# Side-chain swaps in an antibody Fv against a PqqD family protein

The starting design is an antibody Fv that meets its target, a PqqD family protein from Chloroflexota, through its heavy-chain loops. All structures and binding effects here are inferred by computation rather than observed.

Target: MLTLDTYIVPSPAAIGQLLEREAVVMLPQQGTVKVLNEVGARIWTLADGTRTAGAIAAIICTEYDTDLPQAETDVLLFGNELARHGIIAIHGPNATSC

Starting design: VH: QVQLQESGPGLVKPSETLSLTCTVSGGSISGSLSLWGWIRQPPGKGLEWIGSILGLRLTDYNPSLKSRVTISVDTSKNQFSLKMNSMTAADTAVYYCARGSLGQRGEDYTLADLYFDYWGQGTLVTVSS VL: QSALTQPPSVSGAPGQRVAISCTGSSANIGAGNYVHWYQQLPRTAPKLLIYGNSNRASGVPDRFSGSQSGTSASLVITGLQPEDEADYFCQSFDKSVSSQVFGTGTKVTVL

Modelled complex:
């Protein structure tokens, strides 16, 4: 479950690329292709394992016409969706959960 | 209207590498869902999918050929290419380049739904000693 | 054996109806994968006719129709015309070999 303190990393099962301002992400084992719009592509690019969801939301808030609570909501919803599709993996600050 | 034209040698010696290029006109080779494929047809026989490239580097190959095949894109020339190593007489065929498209299922696209809506005229490649 | 089997030939007189079967398996059409159809006139490149089981490509006359049921698909040509004399190929993804596959091909002859 994604929280603002959760780190987001790329999944090794997904291969993606930026094309203009969108991202195309391929899931070879599932045979699916997902196209991420500009904001989604930016979130995915920032999810390189060095940032929490909260840090990503702060960057989105500075780069796009939105406020911080909305950016946080969007990053959490979008991040959870990407995790369900296997495009990203979620790592907590402390691995206390099973 | 998108048009595709294959170019490259018509004759290749056994064990050598085939190198073909497809020039795309009437449209950009770049795009989020731009798919480009290679299909071959031995004389008097059916069609065999060689592989496809989505965007710049998301390749998908026929597993029976994958160890010998590389497909790449050159956006500056609006071209994509096929390299196939270790050619044999069994590789003699007409080689087609084609533009691909994916069927959408709900919100996602599925690689399994790939079809080819525009084809080049084809180029015969003969492998002979 | 080919994963998608078609009759080698079918024939009909002008104005008649012909049907071309594409017989697959649970690994391709039966897995819910779409079937696409191509026409190949003599000494020319293939041309898309039908995609996604039943959608006609741009410029394709409505006398061409496609359908899918179970593990098989069918291309139907009504009002057969002399220019319909060609080879016809179906295509689908086969998960057992992880590849796009084309059918064995059907030559349509107009009598």
């Amino acid at each position: 479950m994604l929280t603002l303190d959760t780190y987001i990393v790329p999944s090794p099962a997904a291969i993606g690329q930026l094309l203009e301002r969108e991202a195309v992400v391929m899931l070879p084992q599932q045979g699916t292709v997902k196209v991420l719009n500009e904001v989604g592509a930016r979130i995915w690019t920032l999810a390189d394992g060095t940032r929490t969801a909260g840090a990503i939301a702060a960057i989105i808030c500075t780069e796009y016409d939105t406020d911080l609570p909305q950016a946080e909501t969007d990053v959490l919803l979008f991040g959870n969706e990407l995790a369900r599709h296997g495009i990203i993996a979620i790592h907590g600050p402390n691995a206390t959960s099973c | 209207q998108v048009q595709l034209q294959e170019s490259g040698p018509g004759l290749v010696k056994p064990s050598e590498t085939l190198s073909l290029t497809c020039t795309v006109s009437g449209g950009s080779i770049s795009g989020s869902l731009s798919l480009w494929g290679w299909i071959r047809q031995p004389p008097g026989k059916g069609l065999e999918w060689i592989g496809s490239i989505l965007g710049l580097r998301l390749t998908d190959y026929n597993p029976s050929l994958k160890s010998r095949v590389t497909i790449s894109v050159d956006t500056s020339k609006n071209q994509f290419s096929l390299k196939m190593n270790s050619m044999t007489a069994a590789d003699t065929a007409v080689y087609y380049c084609a533009r691909g498209s994916l069927g959408q299922r709900g919100e996602d696209y599925t690689l399994a739904d790939l079809y080819f809506d525009y084809w080049g005229q084809g180029t015969l490649v003969t492998v002979s000693s | 054996q080919s994963a998608l089997t078609q009759p080698p030939s079918v024939s009909g007189a002008p104005g008649q109806r012909v049907a071309i079967s594409c017989t697959g398996s649970s690994a391709n059409i039966g897995a819910g994968n779409y079937v696409h159809w191509y026409q190949q006139l003599p000494r020319t490149a293939p041309k898309l006719l039908i995609y996604g089981n039943s959608n006609r490509a741009s410029g394709v006359p409505d006398r061409f129709s496609g359908s899918q049921s179970g593990t098989s698909a069918s291309l139907v040509i009504t009002g057969l015309q002399p220019e319909d004399e060609a080879d016809y190929f179906c295509q689908s993804f086969d998960k057992s070999v992880s590849s796009q596959v084309f059918g064995t091909g059907t030559k349509v002859t107009v009598l």

Numbering is sequential along each chain. Binder residues are marked VH or VL, and unmarked residues belong to the target.

In CDR-H1, VH Ser32 hydrogen-bonds to Glu22 and VH Leu33 rests on Val35. CDR-H2 hydrogen-bonds to Gln17 and lays its leucines over Ile15, Leu19, Val24, Met26 and Val33. In CDR-H3, VH Tyr109 and VH Leu111 pair backbone to backbone with Val33 and Gly31. VH Asp108 forms a salt bridge with Lys34, while VH Glu107 lies near the like-charged Glu81.

## Asparagine in place of VH Gly55, leucine in place of VH Asp108, isoleucine in place of VH Leu111

The predicted affinity of this mutant is improved over the start. VH Asn55 packs against Met26, where glycine only grazed Gln17 and Leu19. VH Leu108 trades the salt bridge for packing on Thr32, Lys34 and His85. VH Ile111 keeps the Gly31 backbone bond but loses Met26 and Val33. Broader nonpolar contact may outweigh an exposed charge pair, although no swap is isolated. All three are carried forward.

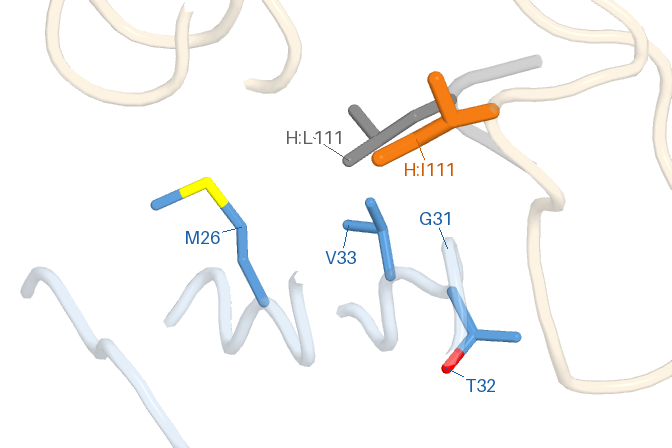
Isoleucine in place of VH Leu111 beside Met26 and Gly31 to Val33, with the old side chain gray, the new orange and the target blue. These views use one predicted model apiece and draw its polar contacts as dashes; some don't hold up in repeat predictions, and the text doesn't count them.

## Arginine in place of VH Leu33

This swap is classed as strongly affinity-reducing in the prediction. Leucine covers Val33 and Val35, whereas arginine gives up Val33 and forms a salt bridge with Glu22. The bridge probably cannot repay the cost of placing a charge beside these valines.

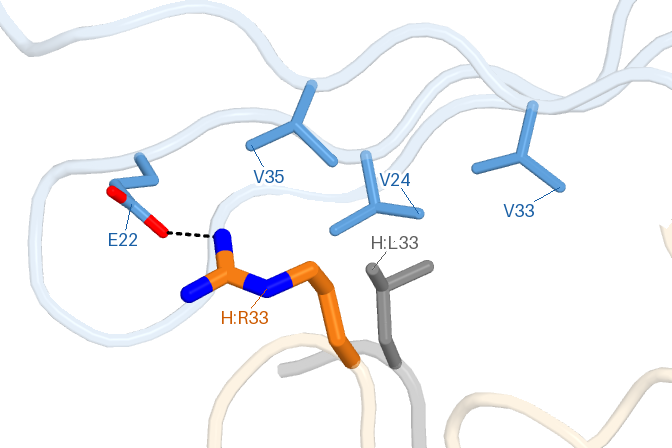
Arginine in place of VH Leu33, with Glu22, Val24, Val33 and Val35.

## Tyrosine in place of VH Leu33, lysine in place of VH Tyr109

These swaps presumably make the binder far inferior to the best design so far. Both original residues pack on Val33 and Val35, and the mutant has no reliable placement. Disturbing that shared hydrophobic cover is a plausible cause.

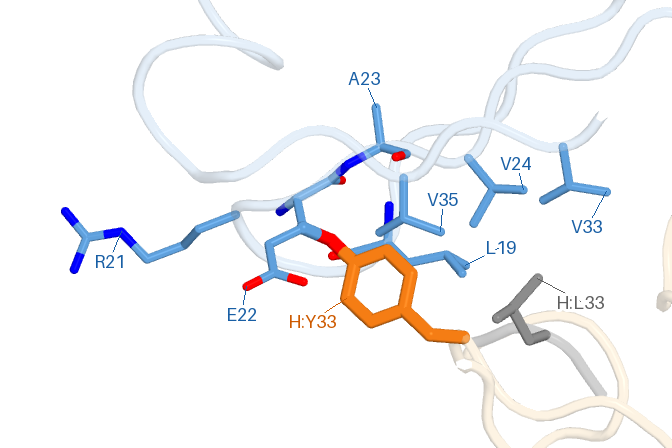
Tyrosine in place of VH Leu33, with target residues including Val24, Val33 and Val35.

## Valine in place of VH Ser32, methionine in place of VH Leu54, tyrosine in place of VH Leu108

This sequence is predicted to bind more loosely. VH Val32 gains packing on Leu19, Glu22 and Val35, but VH Met54 shifts from Met26 to Val33. VH Tyr108 holds only Thr32, releasing Lys34 and His85, and VH Leu58 leaves Pro28. The losses may outweigh the gains.

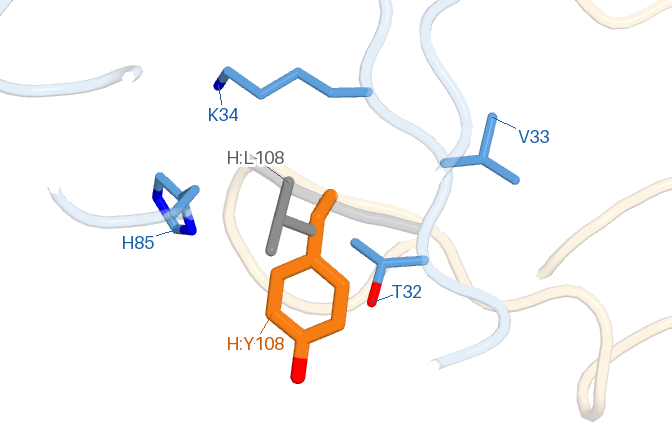
Tyrosine in place of VH Leu108, with Thr32, Val33, Lys34 and His85.

## Glycine in place of VH Ser32

Predicted binding improves for this mutant, and glycine is retained. Serine brushes Leu19, Glu22 and Val24, glycine brushes only Leu19 and Val24, and VH Leu33 loosens from Val33. These contacts do not explain the gain, which might reflect greater backbone freedom in CDR-H1.

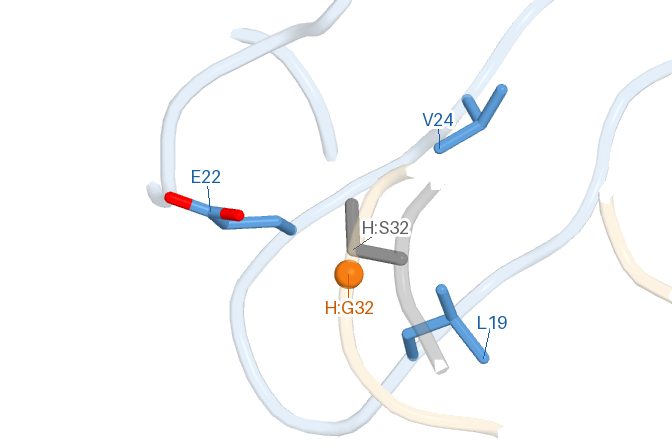
Glycine in place of VH Ser32, with Leu19, Glu22 and Val24.

## Asparagine in place of VH Leu56, histidine in place of VH Thr110

Computed affinity is improved, and both swaps join the best design so far. VH position 56 has no persistent contact before or after. VH His110 lays its ring on Thr32, which threonine only skimmed, and VH Arg57 exchanges a bond to the Gly16 backbone for packing on Met26. The added packing may help, but neither swap is tested alone.

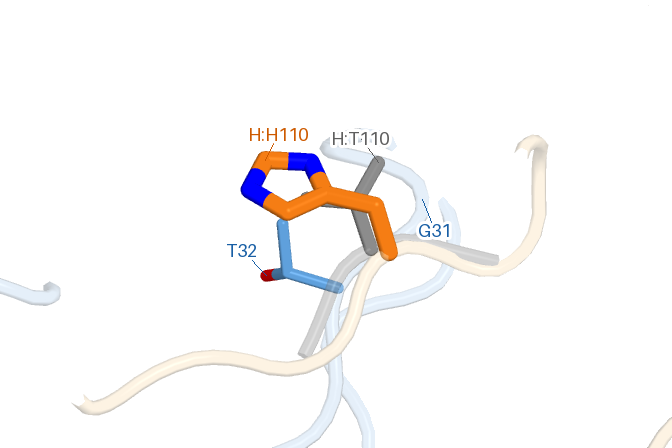
Histidine in place of VH Thr110, with Gly31 and Thr32.

## Arginine in place of VH Gln104, proline in place of VL Ala57

The prediction classes this pair as strongly affinity-reducing. Neither position contacts the target consistently in either design. The Fv nonetheless shifts, bringing VH Leu33 onto Val24 and taking VH Arg57 off Met26, which suggests an indirect effect.

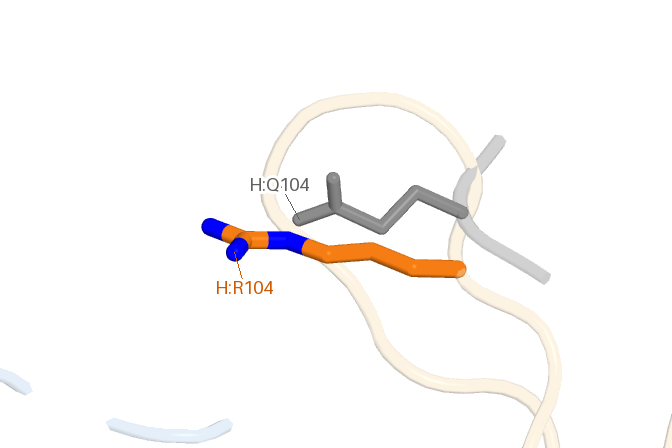
Arginine in place of VH Gln104, with no target residue close enough to draw.

## Tryptophan in place of VH Gly32, phenylalanine in place of VH Leu33

This mutant is expected to be an inferior binder. Where the old residues touch lightly, tryptophan spreads across Leu19, Glu22, Ala23, Val24 and Val35, and phenylalanine packs on Val24 and Val33. VH Arg57 returns from Met26 to Gly16. The bulkier CDR-H1 may gain contact at the expense of the neighboring loop's fit.

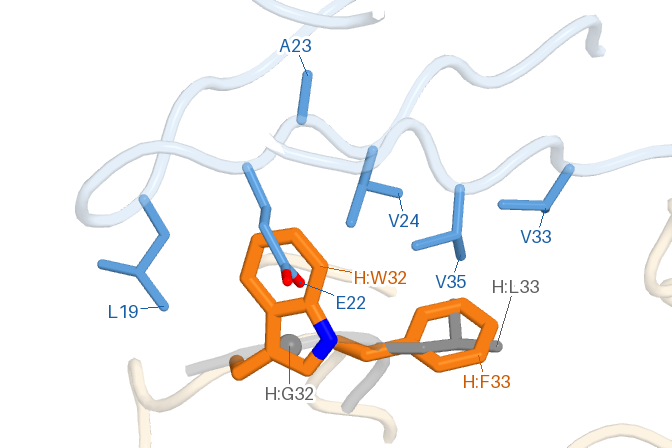
Tryptophan and phenylalanine in place of VH Gly32 and VH Leu33, with Leu19, Glu22 to Val24, Val33 and Val35.

## Leucine in place of VH Asp60

The sequence carrying this swap is modelled as binding much more loosely. The aspartate has no lasting target contact, yet the mutant cannot be placed with confidence. Contacts offer no explanation, though the aspartate might support CDR-H2.

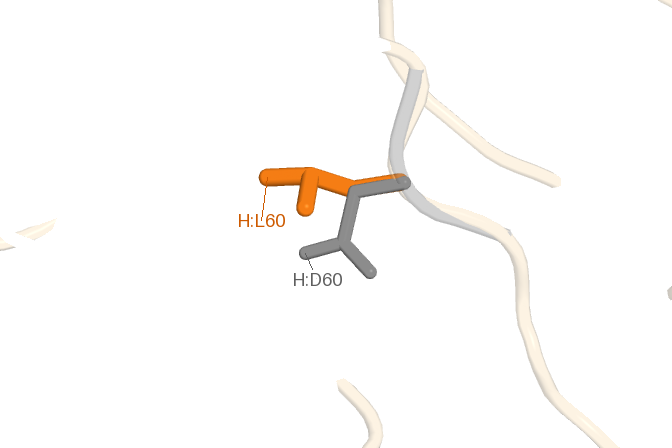
Leucine in place of VH Asp60, overlaid on the earlier pose, with no target residue close enough to draw.

## Lysine in place of VH Thr59, leucine in place of VH Asp60, tyrosine in place of VL Asn33

Predicted binding deteriorates sharply. None of the original residues engages the target steadily. In a different pose, VH Leu60 packs on Met26, Gly31 and Val33, while VH Lys59 grazes Met26 and VL Tyr33 grazes Thr32. Leucine at VH position 60, already costly alone, may again be responsible.

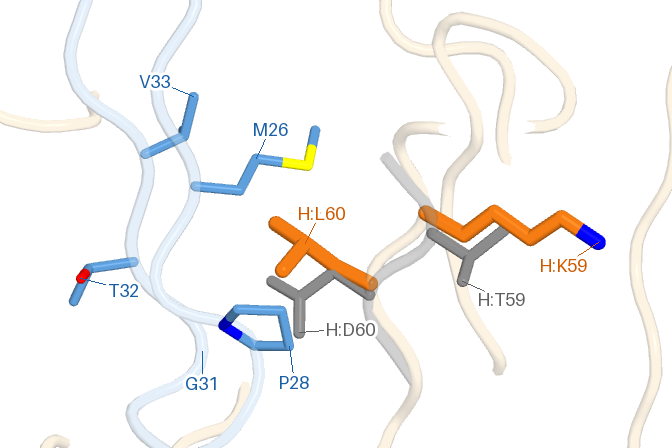
Lysine and leucine in place of VH Thr59 and VH Asp60, with the old binder laid onto the new pose near Met26, Pro28 and Gly31 to Val33.

## Glutamine in place of VH Leu114

Computed affinity is severely compromised. This CDR-H3 leucine makes no regular target contact, and the mutant has no dependable pose. The leucine may brace the loop from within, a role poorly suited to a polar amide.

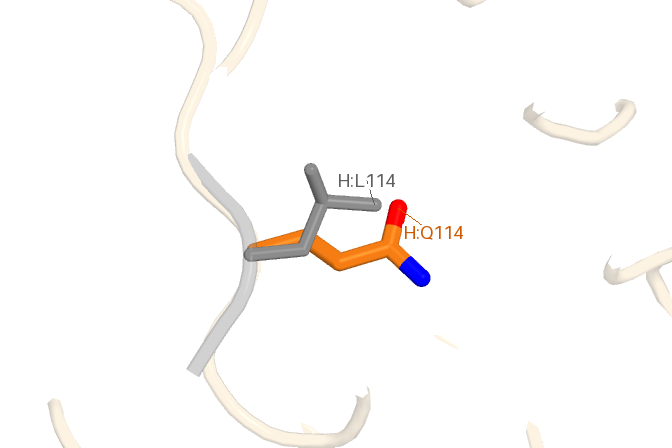
Glutamine in place of VH Leu114, overlaid on the earlier pose, with no target residue close enough to draw.

## Tyrosine in place of VH Leu33, serine in place of VH Ile111

These swaps are predicted to be strongly affinity-reducing. VH Leu33 lightly touches Val24, Val33 and Val35, while VH Ile111 bonds to Gly31 and now packs on both Gly31 and Val33. The mutant's placement is unresolved. Serine would supply little of that nonpolar cover, though tyrosine may also contribute.

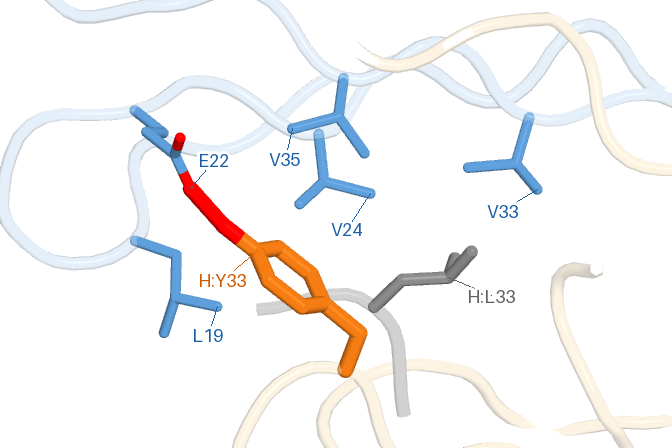
Tyrosine in place of VH Leu33, with Leu19, Glu22, Val24, Val33 and Val35.

## Glycine in place of VH Leu58, valine in place of VH Leu108

This pair presumably yields a far poorer binder than the best design so far. VH Gly58 loses Pro28 and scarcely reaches Met26. VH Val108 keeps Thr32 and Lys34 but falls short of His85. Both smaller residues appear to leave surface uncovered.

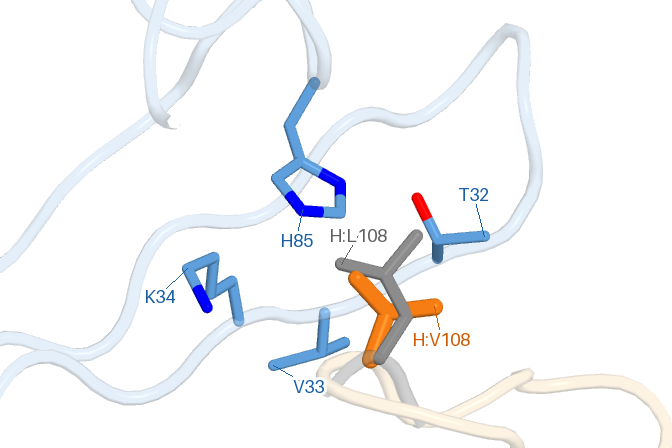
Valine in place of VH Leu108, with Thr32, Val33, Lys34 and His85.

## Aspartate in place of VH Leu33

This sequence is expected to bind far more loosely. Of leucine's three light valine contacts, aspartate keeps only Val24, and VH Arg57 moves from Met26 to Gly16. Together with the arginine mutant, this suggests that the site disfavors either charge.

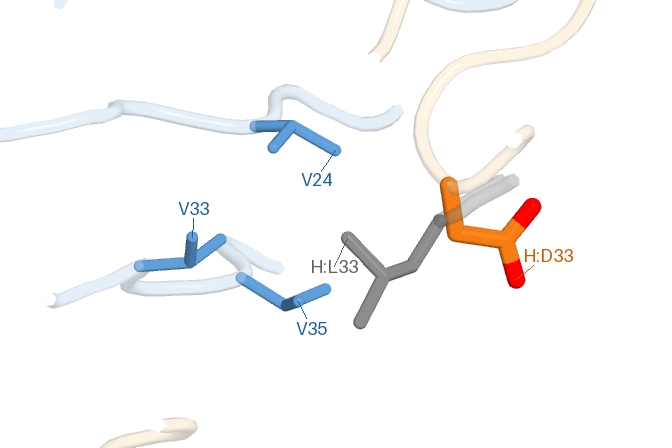
Aspartate in place of VH Leu33, with Val24, Val33 and Val35.

## Serine in place of VH Asn55, glycine in place of VH Glu107, phenylalanine in place of VH Ile111

Modelled binding deteriorates markedly, and no trustworthy pose emerges. The swaps remove the like charge near Glu81, but also replace VH Asn55, which now hydrogen-bonds to Gln17 and packs on Met26, and put a large ring where isoleucine meets Gly31 and Val33. Their effects cannot be separated.

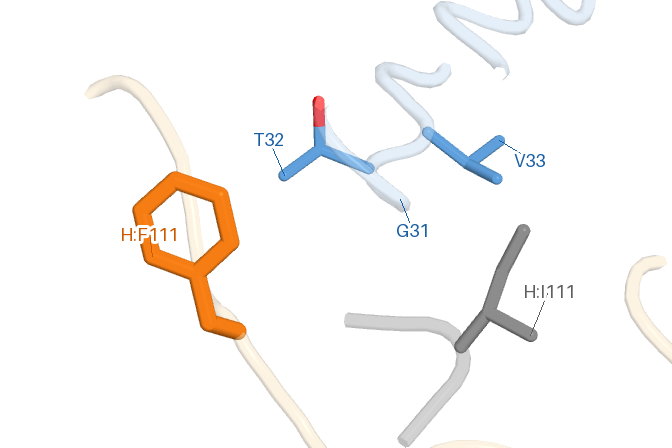
Phenylalanine in place of VH Ile111, overlaid on the earlier pose, with Gly31, Thr32 and Val33.

## Isoleucine in place of VH Leu108, arginine in place of VH Ile111

Predicted affinity is heavily compromised. VH Ile108 preserves packing on Thr32, Lys34 and His85. VH Arg111 keeps the Gly31 backbone bond but loses Val33. A charge beside this hydrophobic patch is the likelier cause, although it is not isolated.

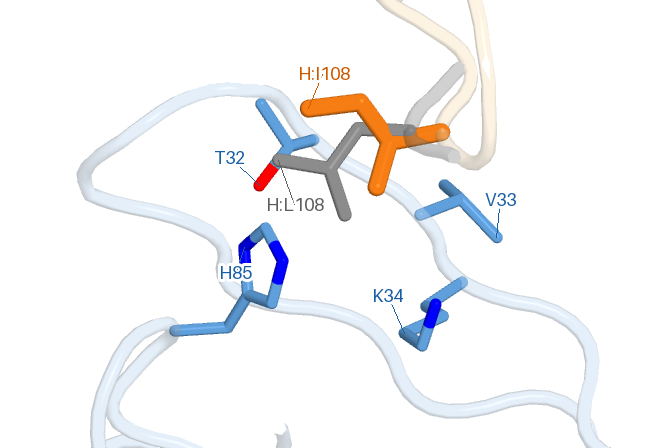
Isoleucine in place of VH Leu108, with Thr32, Val33, Lys34 and His85.

## Histidine in place of VH Asn55, isoleucine in place of VH Leu58, glutamine in place of VH Ile111

The computed classification is strongly affinity-reducing. The original residues together engage Gln17, Met26, Pro28, Gly31 and Val33, and the mutant has no credible placement. Altering both loops at once may disrupt too much of the interface.

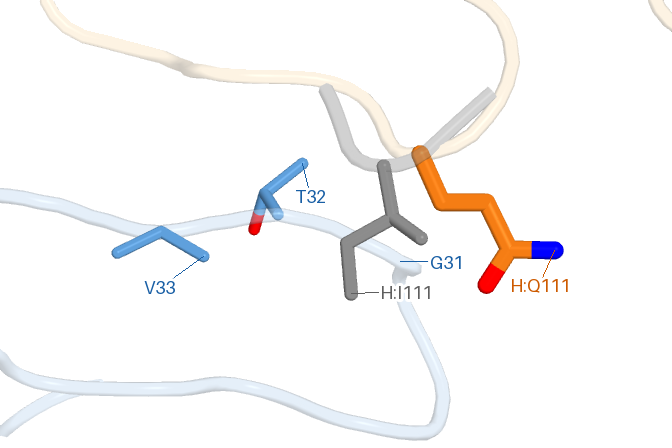
Glutamine in place of VH Ile111, overlaid on the earlier pose, with Gly31, Thr32 and Val33.

## The resulting design

The best design overall carries VH Gly32, VH Asn55, VH Asn56, VH Leu108, VH His110 and VH Ile111. It is predicted to bind far better than the start, with moderate confidence in its interface.

Final design: VH: QVQLQESGPGLVKPSETLSLTCTVSGGSISGGLSLWGWIRQPPGKGLEWIGSILNNRLTDYNPSLKSRVTISVDTSKNQFSLKMNSMTAADTAVYYCARGSLGQRGELYHIADLYFDYWGQGTLVTVSS VL: QSALTQPPSVSGAPGQRVAISCTGSSANIGAGNYVHWYQQLPRTAPKLLIYGNSNRASGVPDRFSGSQSGTSASLVITGLQPEDEADYFCQSFDKSVSSQVFGTGTKVTVL

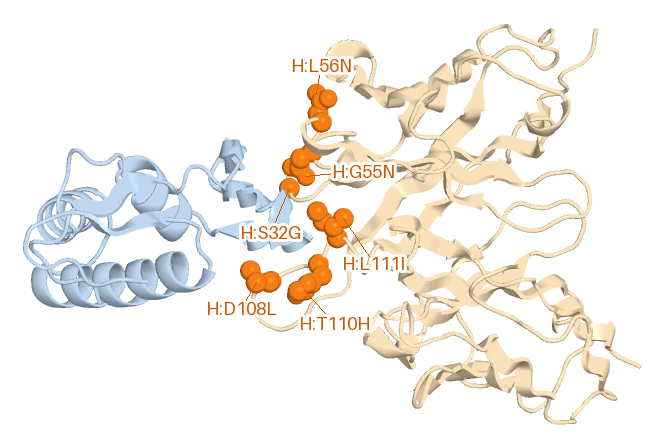
The final complex, with the target pale blue, the binder pale orange and the side chains that differ from the start as orange spheres.

## What the target wants from a binder

The predictions favor a CDR-H3 that pairs with the backbone of Gly31 and Val33 and covers that strand with uncharged side chains. VH Leu108 spans Thr32, Lys34 and His85, VH Tyr109 covers Val33 and Val35, VH His110 rests on Thr32, and VH Ile111 meets Gly31 and Val33. In CDR-H2, they favor VH Leu54, VH Arg57 and VH Leu58 around Met26, with the amide of VH Asn55 available to Gln17. Support for these residues comes from contacts and combined swaps, so their individual worth is uncertain, as is the cost of leaving VH Glu107 near Glu81.

Single swaps favor glycine over serine at VH position 32 and leucine over a charged residue at VH position 33. They also favor keeping VH Asp60 and VH Leu114, although neither holds the target directly. The predictions argue against charge beside the target's valines and, less directly, against aromatic bulk in CDR-H1 or shorter side chains at VH positions 58 and 108.